Scientist: The target is a DUF1492 domain-containing protein from Bacilli: MEAKEYLKQTDGLQHHIDLLKIEVEQLQLQSQSVQGVEYGERISSPNRNTEAPFVRCLLRKQAVEEQIKREEEYLSSLKLDISDAIDKLDSVDERILLRARYINSSSWDEIANQLNYSLRSTHRIHAQALQHFVIPK

The starting design is a 93-residue minibinder: SPSEAQIFAIAEAYFQVAFKVLKKKFGKKDPKLFEKLAIKFAALIYGAAFQFLEDRDAIEAAGGGKDAEEKEAKAMEKFIKRSKELIEEAKEL

Computed backbone of the complex, before any changes:
Amino acid sequence: MEAKEYLKQTDGLQHHIDLLKIEVEQLQLQSQSVQGVEYGERISSPNRNTEAPFVRCLLRKQAVEEQIKREEEYLSSLKLDISDAIDKLDSVDERILLRARYINSSSWDEIANQLNYSLRSTHRIHAQALQHFVIPK
Amino acid sequence: SPSEAQIFAIAEAYFQVAFKVLKKKFGKKDPKLFEKLAIKFAALIYGAAFQFLEDRDAIEAAGGGKDAEEKEAKAMEKFIKRSKELIEEAKEL
Repeated sequence: MEAKEYLKQTDGLQHHIDLLKIEVEQLQLQSQSVQGVEYGERISSPNRNTEAPFVRCLLRKQAVEEQIKREEEYLSSLKLDISDAIDKLDSVDERILLRARYINSSSWDEIANQLNYSLRSTHRIHAQALQHFVIPK
Repeated sequence: SPSEAQIFAIAEAYFQVAFKVLKKKFGKKDPKLFEKLAIKFAALIYGAAFQFLEDRDAIEAAGGGKDAEEKEAKAMEKFIKRSKELIEEAKEL
């Protein structure tokens, strides 16, 4: 596995967590719609089994919330491993760049401004940092 | 050129293949290992999707040029190839 692929796991996992959070919001809205349908139709549609769809929706929401918690814990542990590996780099500029990019999710323009380098020099330092980076085991 | 949403939909499809492989191999046998591996493969596959989007942005920032379509096609090929390799890695665990 290449260093860049390893480091990109932070962006990948954060995105998946964000998708799961959107799903939790969708399930919350869906549970409210099931309750609203039950309320509005209870007079004219007796003995509907609306409790089962509502309970299923809430159980799914809870399961997704627990998955988010597990993924956030994994991401926090991954970032600690990355931070420790970054600290082993000899170059101050390389440590600042990798932390800004892969821990703090900074744009290349923000990193260039933080380092007070051109964008071209920033990408050169990034390439050097990747060559020196040792994937933790 | 596919949208950002289409790229992540492709990543989700590949992740679901890897997820099912891992669930079949470890889901009952070692549930904690299954959960850890599923998270790892999600991170890697969605990470590969982000890599494609970054490569495409770099091609556009360089002005595109006559070979821009070829460069983007190679970036897409790299994303698809890596995602398929990750599925094979899951099968070989």

Where do they meet?

Colleague: Mainly along the binder's second helix, which lies across a largely helical site including the target's Gln9, Leu13, His15, His16 and Tyr74. The target's Lys4 and Glu5 sit toward one end, Arg70 and Glu71 toward the other. All structures and binding effects here are computed, not measured.

Scientist: Suppose the binder gets the edit I39D. What happens to binding?

Colleague: Predicted binding decreases. Ile39, on the binder's second helix, rests against the target's Leu13, Arg70, Glu71 and Tyr74. Aspartate keeps only the last two, probably sacrificing hydrophobic contact while repelling Glu71. The start remains our working design.

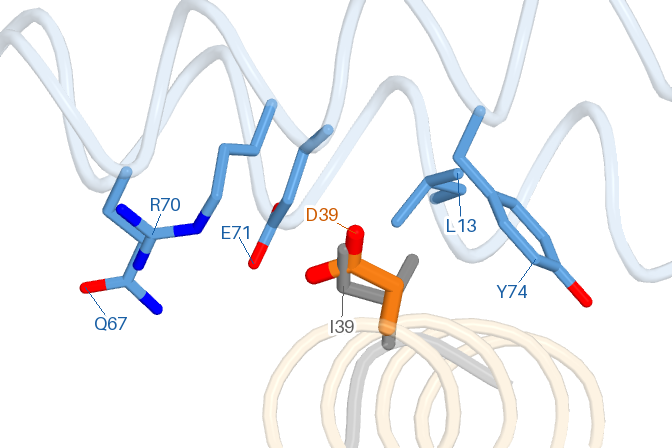
I39D beside target Leu13, Arg70, Glu71 and Tyr74, with the old side chain gray, the new one orange and target residues blue. In every panel, a dashed line is a polar contact in that particular model; the text counts only contacts that most of the models share.

Scientist: Should I worry about A43N?

Colleague: Yes, binding is predicted to worsen sharply. The binder's Ala43 nestles against the target's Gln9 and Leu13. The mutant has no reliable bound arrangement, so crowding by asparagine is only an inference.

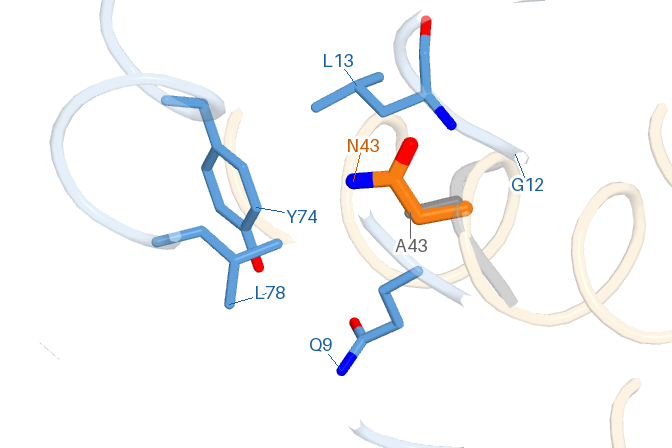
A43N laid onto the earlier design's pose, near target Gln9, Gly12 and Leu13.

Scientist: Describe the change in affinity from I39Y with K40M.

Colleague: Predicted affinity falls steeply. Tyrosine gains a hydrogen bond to the target's Arg70 but loses Leu13, while binder position 40 only grazes the target either way. A poorly fitting ring is plausible, though neither edit is isolated.

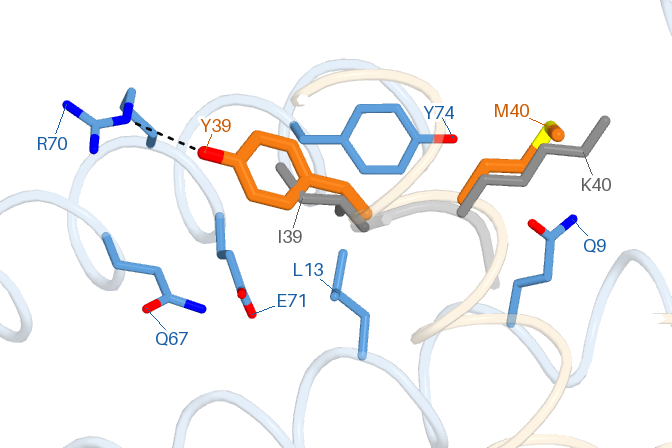
I39Y and K40M near target Gln9, Leu13, Arg70 and Tyr74.

Scientist: Does E35W with A43R push affinity up or down?

Colleague: Far down, in the prediction. The edits remove a glutamate paired with the target's Arg70 and put a long, charged side chain where alanine met Gln9 and Leu13. This mutant cannot be placed with confidence, so its new contacts are unknown.

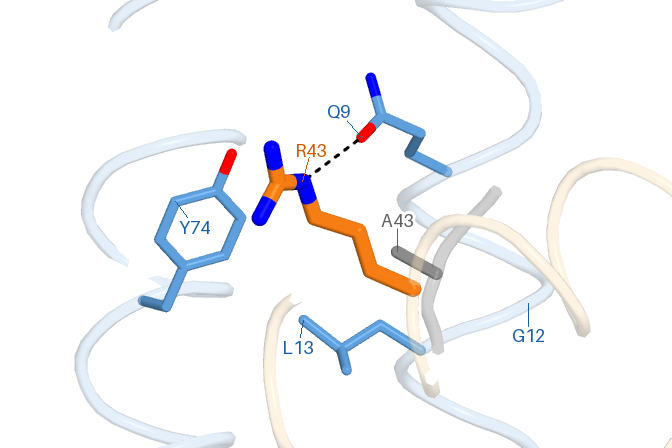
A43R near target Gln9, Gly12, Leu13 and Tyr74.

Scientist: Does K36L make the binder less effective?

Colleague: No, it is predicted to be more effective. Lys36, on the binder's second helix, hardly reaches the target's Tyr74, whereas leucine settles against it. A nonpolar side chain likely suits that aromatic ring better. K36L joins the working design.

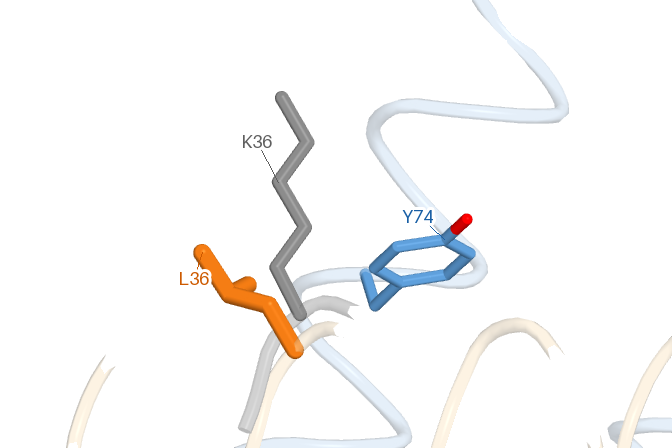
K36L beside target Tyr74.

Scientist: What happens if A42R is added?

Colleague: Predicted binding increases, and A42R is kept too. Alanine already touches the target's His16; arginine retains that contact, hydrogen-bonds to it and forms a salt bridge with Glu71. Its reach apparently outweighs losses elsewhere: the binder's Phe15, Tyr46 and Glu54 part from the target's His16, Leu19 and Lys4, respectively. Glu54 also ends up near the target's similarly charged Asp11.

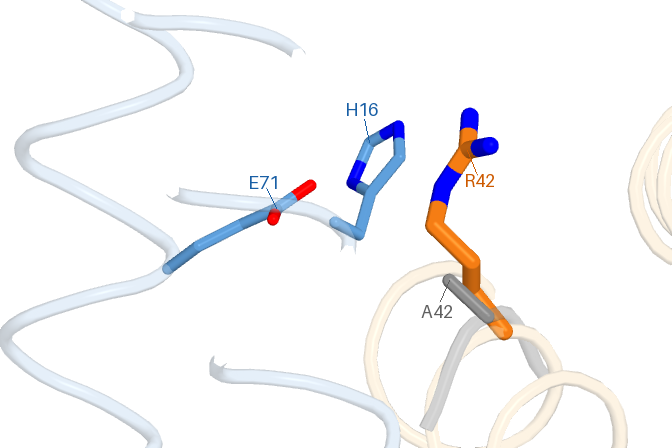
A42R with target His16 and Glu71.

Scientist: Is Q51D cause for concern?

Colleague: No, it seems to leave predicted binding alone. The binder's Gln51 skims the target's Lys4 and Lys8, and aspartate makes a salt bridge with Lys4. Perhaps that merely repays the cost of pulling water off the charges. The working design keeps glutamine.

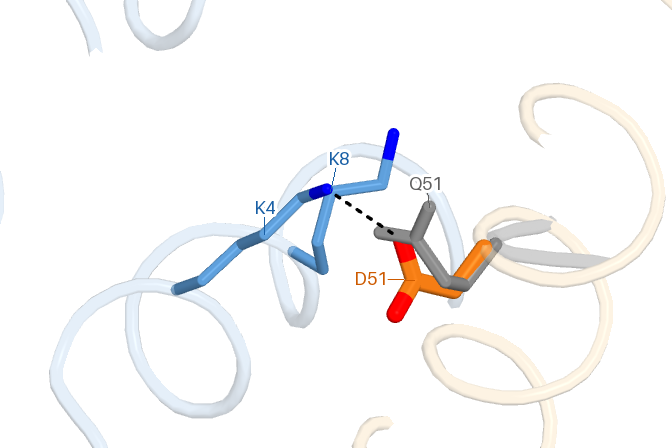
Q51D with target Lys4 and Lys8.

Scientist: How does affinity change with A43V and I59A?

Colleague: Predicted affinity drops a long way, with no dependable pose. The binder's Ile59 has no consistent target contact, so I suspect branched valine fits badly against the target's Gln9 and Leu13. Still, I59A could contribute by disturbing the binder's fold.

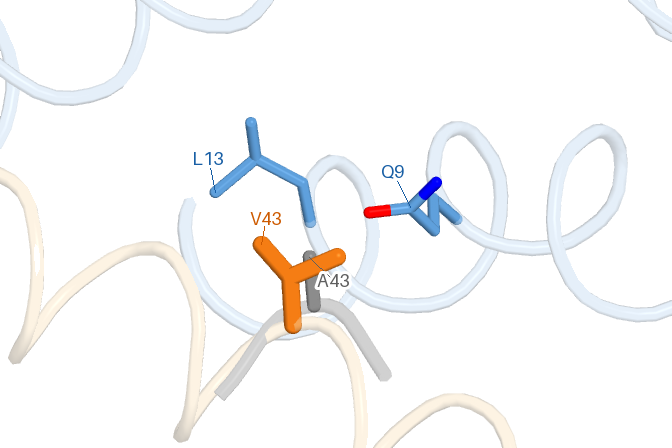
A43V beside target Gln9 and Leu13.

Scientist: What's your view of L44K, up or down?

Colleague: Down, as modelled. The binder's Leu44 lies against the target's Met1 and Gln9, and lysine keeps only Gln9. Losing the greasy contact with methionine probably hurts, even though the binder's Lys40 now meets the target's Tyr74.

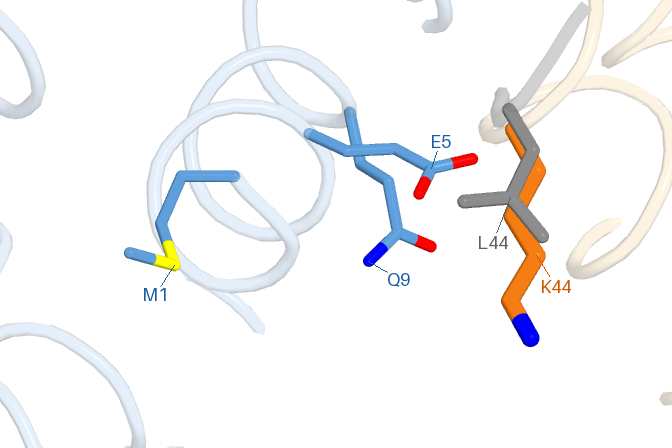
L44K near target Met1, Glu5 and Gln9.

Scientist: Does E35R render the binder less effective?

Colleague: No, it is predicted to be about equally effective, and isn't kept. A salt bridge to the target's Arg70 becomes a contact between two positive side chains. Tolerating that reversal suggests the bridge contributes little.

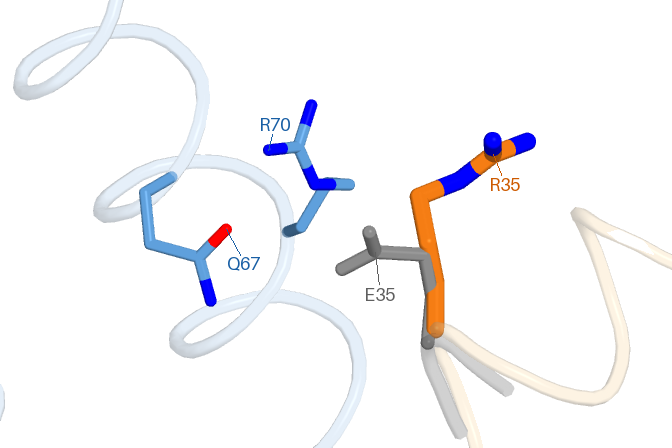
E35R with target Gln67 and Arg70.

Scientist: Suppose A43Y goes in. What happens?

Colleague: Predicted binding decreases greatly. Alanine's methyl group fits against the target's Gln9 and Leu13, where a phenol ring presumably has no room. There is no trustworthy pose to confirm that.

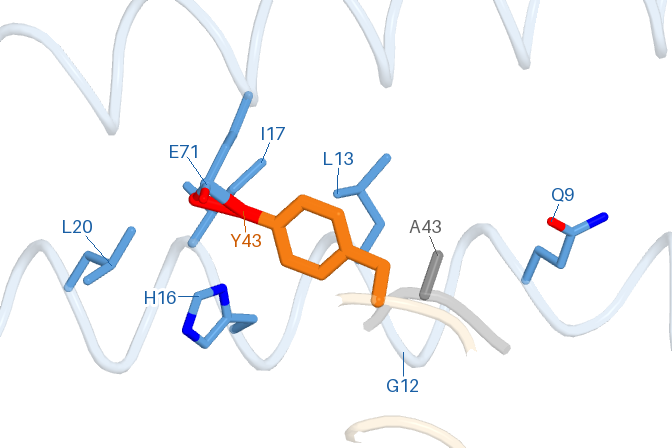
A43Y among target Gln9, Gly12, Leu13 and His16.

Scientist: Should R42L worry me?

Colleague: No, predicted binding hardly moves. Leucine still leans on the target's His16, but arginine's hydrogen bond and its bridge to Glu71 disappear, and the binder's Ala43 loses the target's Leu13. Arginine's advantage over alanine may therefore owe more to covering His16 than to charge. The working design retains Arg42.

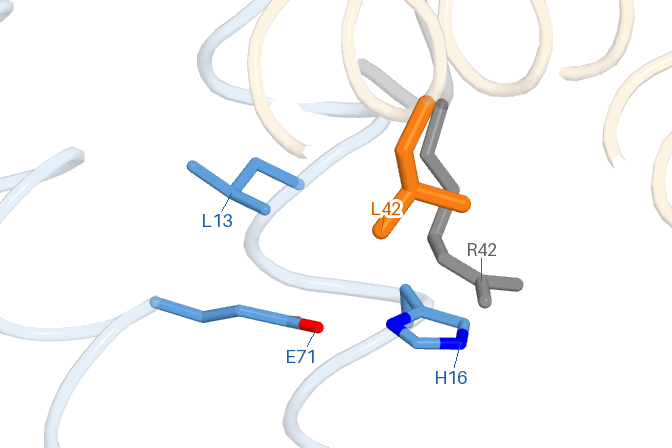
R42L near target Leu13, His16 and Glu71.

Scientist: Describe the effect of A43H.

Colleague: Predicted affinity falls sharply, and the mutant's placement is uncertain. Histidine, like asparagine and tyrosine, is larger than the alanine beside the target's Gln9 and Leu13, which points to size as the shared problem.

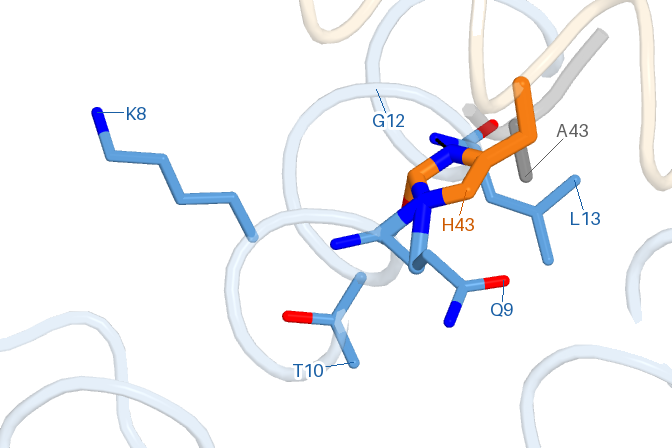
A43H near target Gln9, Gly12 and Leu13.

Scientist: Which way do I39V and Y46E together push affinity?

Colleague: Steeply down, by the prediction. Valine keeps isoleucine's contacts except the target's Arg70. The binder's Tyr46 covers the target's Gly12, His15 and His16, whereas glutamate touches Gly12, hydrogen-bonds to His15 and loses His16. The binder's Glu35 also loses its salt bridge, while its Lys40 reaches the target's Tyr74. Removing the broad ring may be the main cost, but the edits aren't separated.

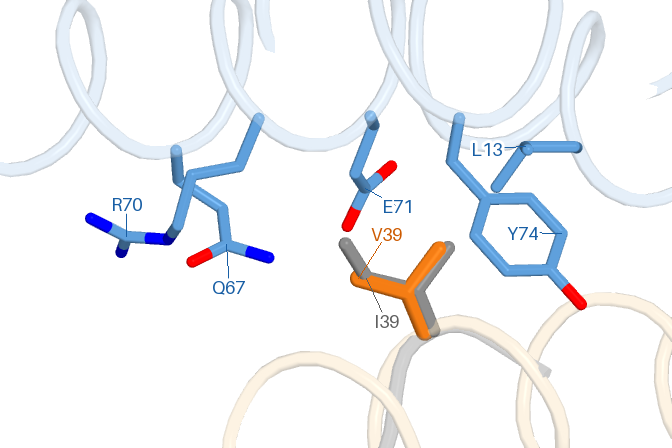
I39V near target Leu13, Arg70, Glu71 and Tyr74.

Scientist: Is the binder less effective with E35D?

Colleague: No, about equally effective in the prediction. The shorter acid preserves the salt bridge with the target's Arg70. The working design stays as it is.

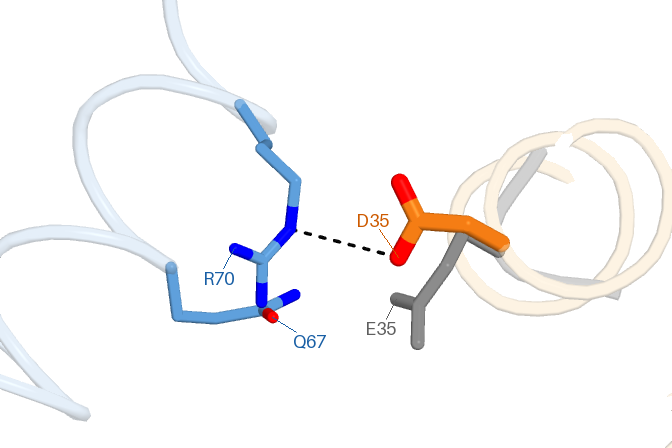
E35D with target Gln67 and Arg70.

Scientist: What happens when Q51D comes with E77K?

Colleague: Predicted binding stays put, and neither edit is carried forward. Aspartate again pairs with the target's Lys4, which glutamine only brushes. Position 77, on the binder's third helix, makes no lasting target contact with either charge.

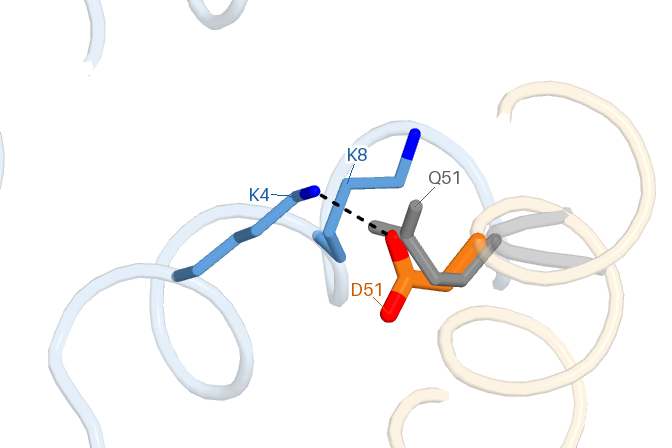
Q51D beside target Lys4 and Lys8.

Scientist: Need I worry about F8S?

Colleague: No, predicted binding is much the same. Phe8, on the binder's first helix, rests on the target's His15, and serine hydrogen-bonds to it instead. The binder's Glu4 gains contact with that histidine as its Phe50 loses it, so the changes may balance. Phe8 stays.

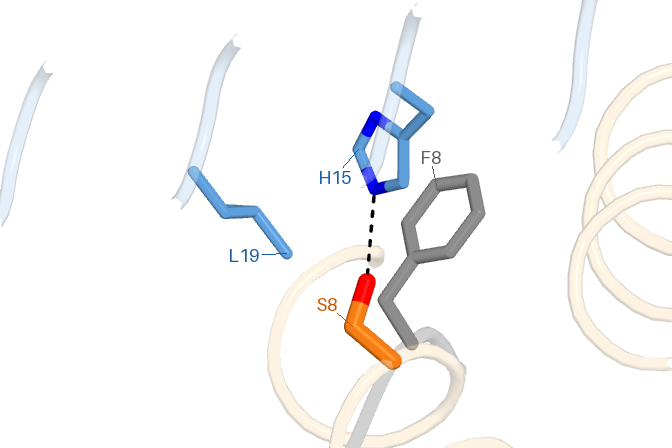
F8S near target His15 and Leu19.

Scientist: Describe the change in affinity from F50T with Q51W.

Colleague: Predicted affinity rises, and both edits are kept. Threonine retains phenylalanine's contact with the target's Asp11 but gives up His15. Tryptophan lies against the target's Lys4 and Glu5, offering much more surface than glutamine. The binder's Glu54 now bridges to the target's Lys4, hydrogen-bonds to Trp108 and escapes Asp11, although the binder's Glu35 loses its bridge. Either edit, or both, could be responsible.

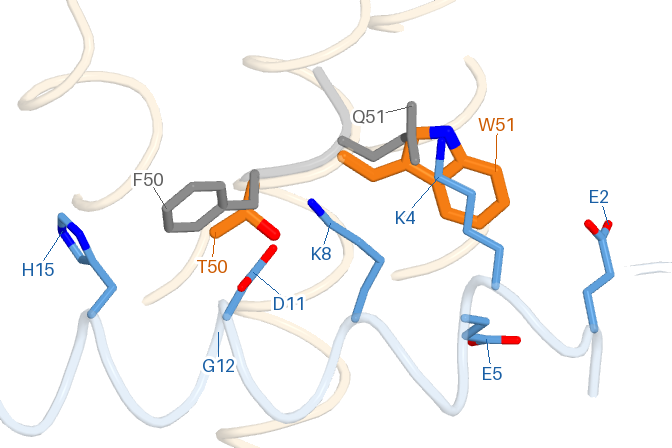
F50T and Q51W near target Lys4, Glu5, Asp11 and His15.

Scientist: Which design ranks best overall?

Colleague: The one carrying K36L, A42R, F50T and Q51W, predicted to bind far better than the start, with a confidently modelled interface: SPSEAQIFAIAEAYFQVAFKVLKKKFGKKDPKLFELLAIKFRALIYGAATWFLEDRDAIEAAGGGKDAEEKEAKAMEKFIKRSKELIEEAKEL

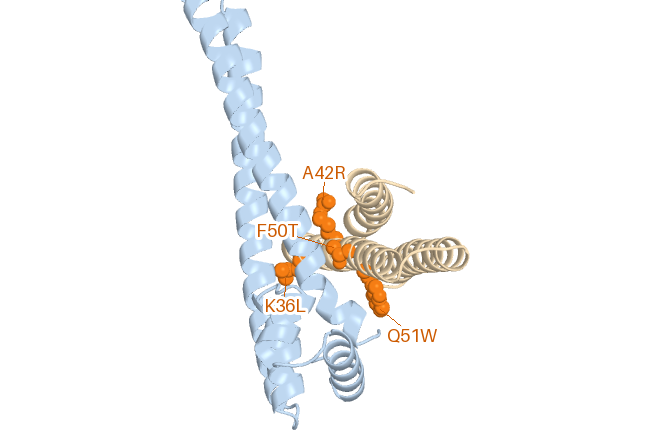
The whole final complex, with the target pale blue, the binder pale orange and the side chains changed by K36L, A42R, F50T and Q51W as orange spheres.

Scientist: So what does this target want from a binder?

Colleague: The predictions favor a closely fitting second helix. At its center, they favor small Ala43 against the target's Gln9 and Leu13, flanked by hydrophobic Leu36, Ile39 and Leu44 meeting the target's Tyr74, Leu13 and Met1. Binder position 42 suits a larger side chain, arginine or leucine, over the target's His16. The binder's aromatic Tyr46 and the Thr50 and Trp51 pair are also favored, though only combined edits support them. Its Glu54 and Arg82 supply salt bridges whose importance is untested.

The predictions argue against enlarging binder position 43, putting aspartate at 39 or lysine at 44, and, less certainly, a bulky ring at 39 or an acid at 46. Salt bridges at 35 and 51 make little computed difference, so fit and nonpolar contact appear to matter more here than extra charge pairs.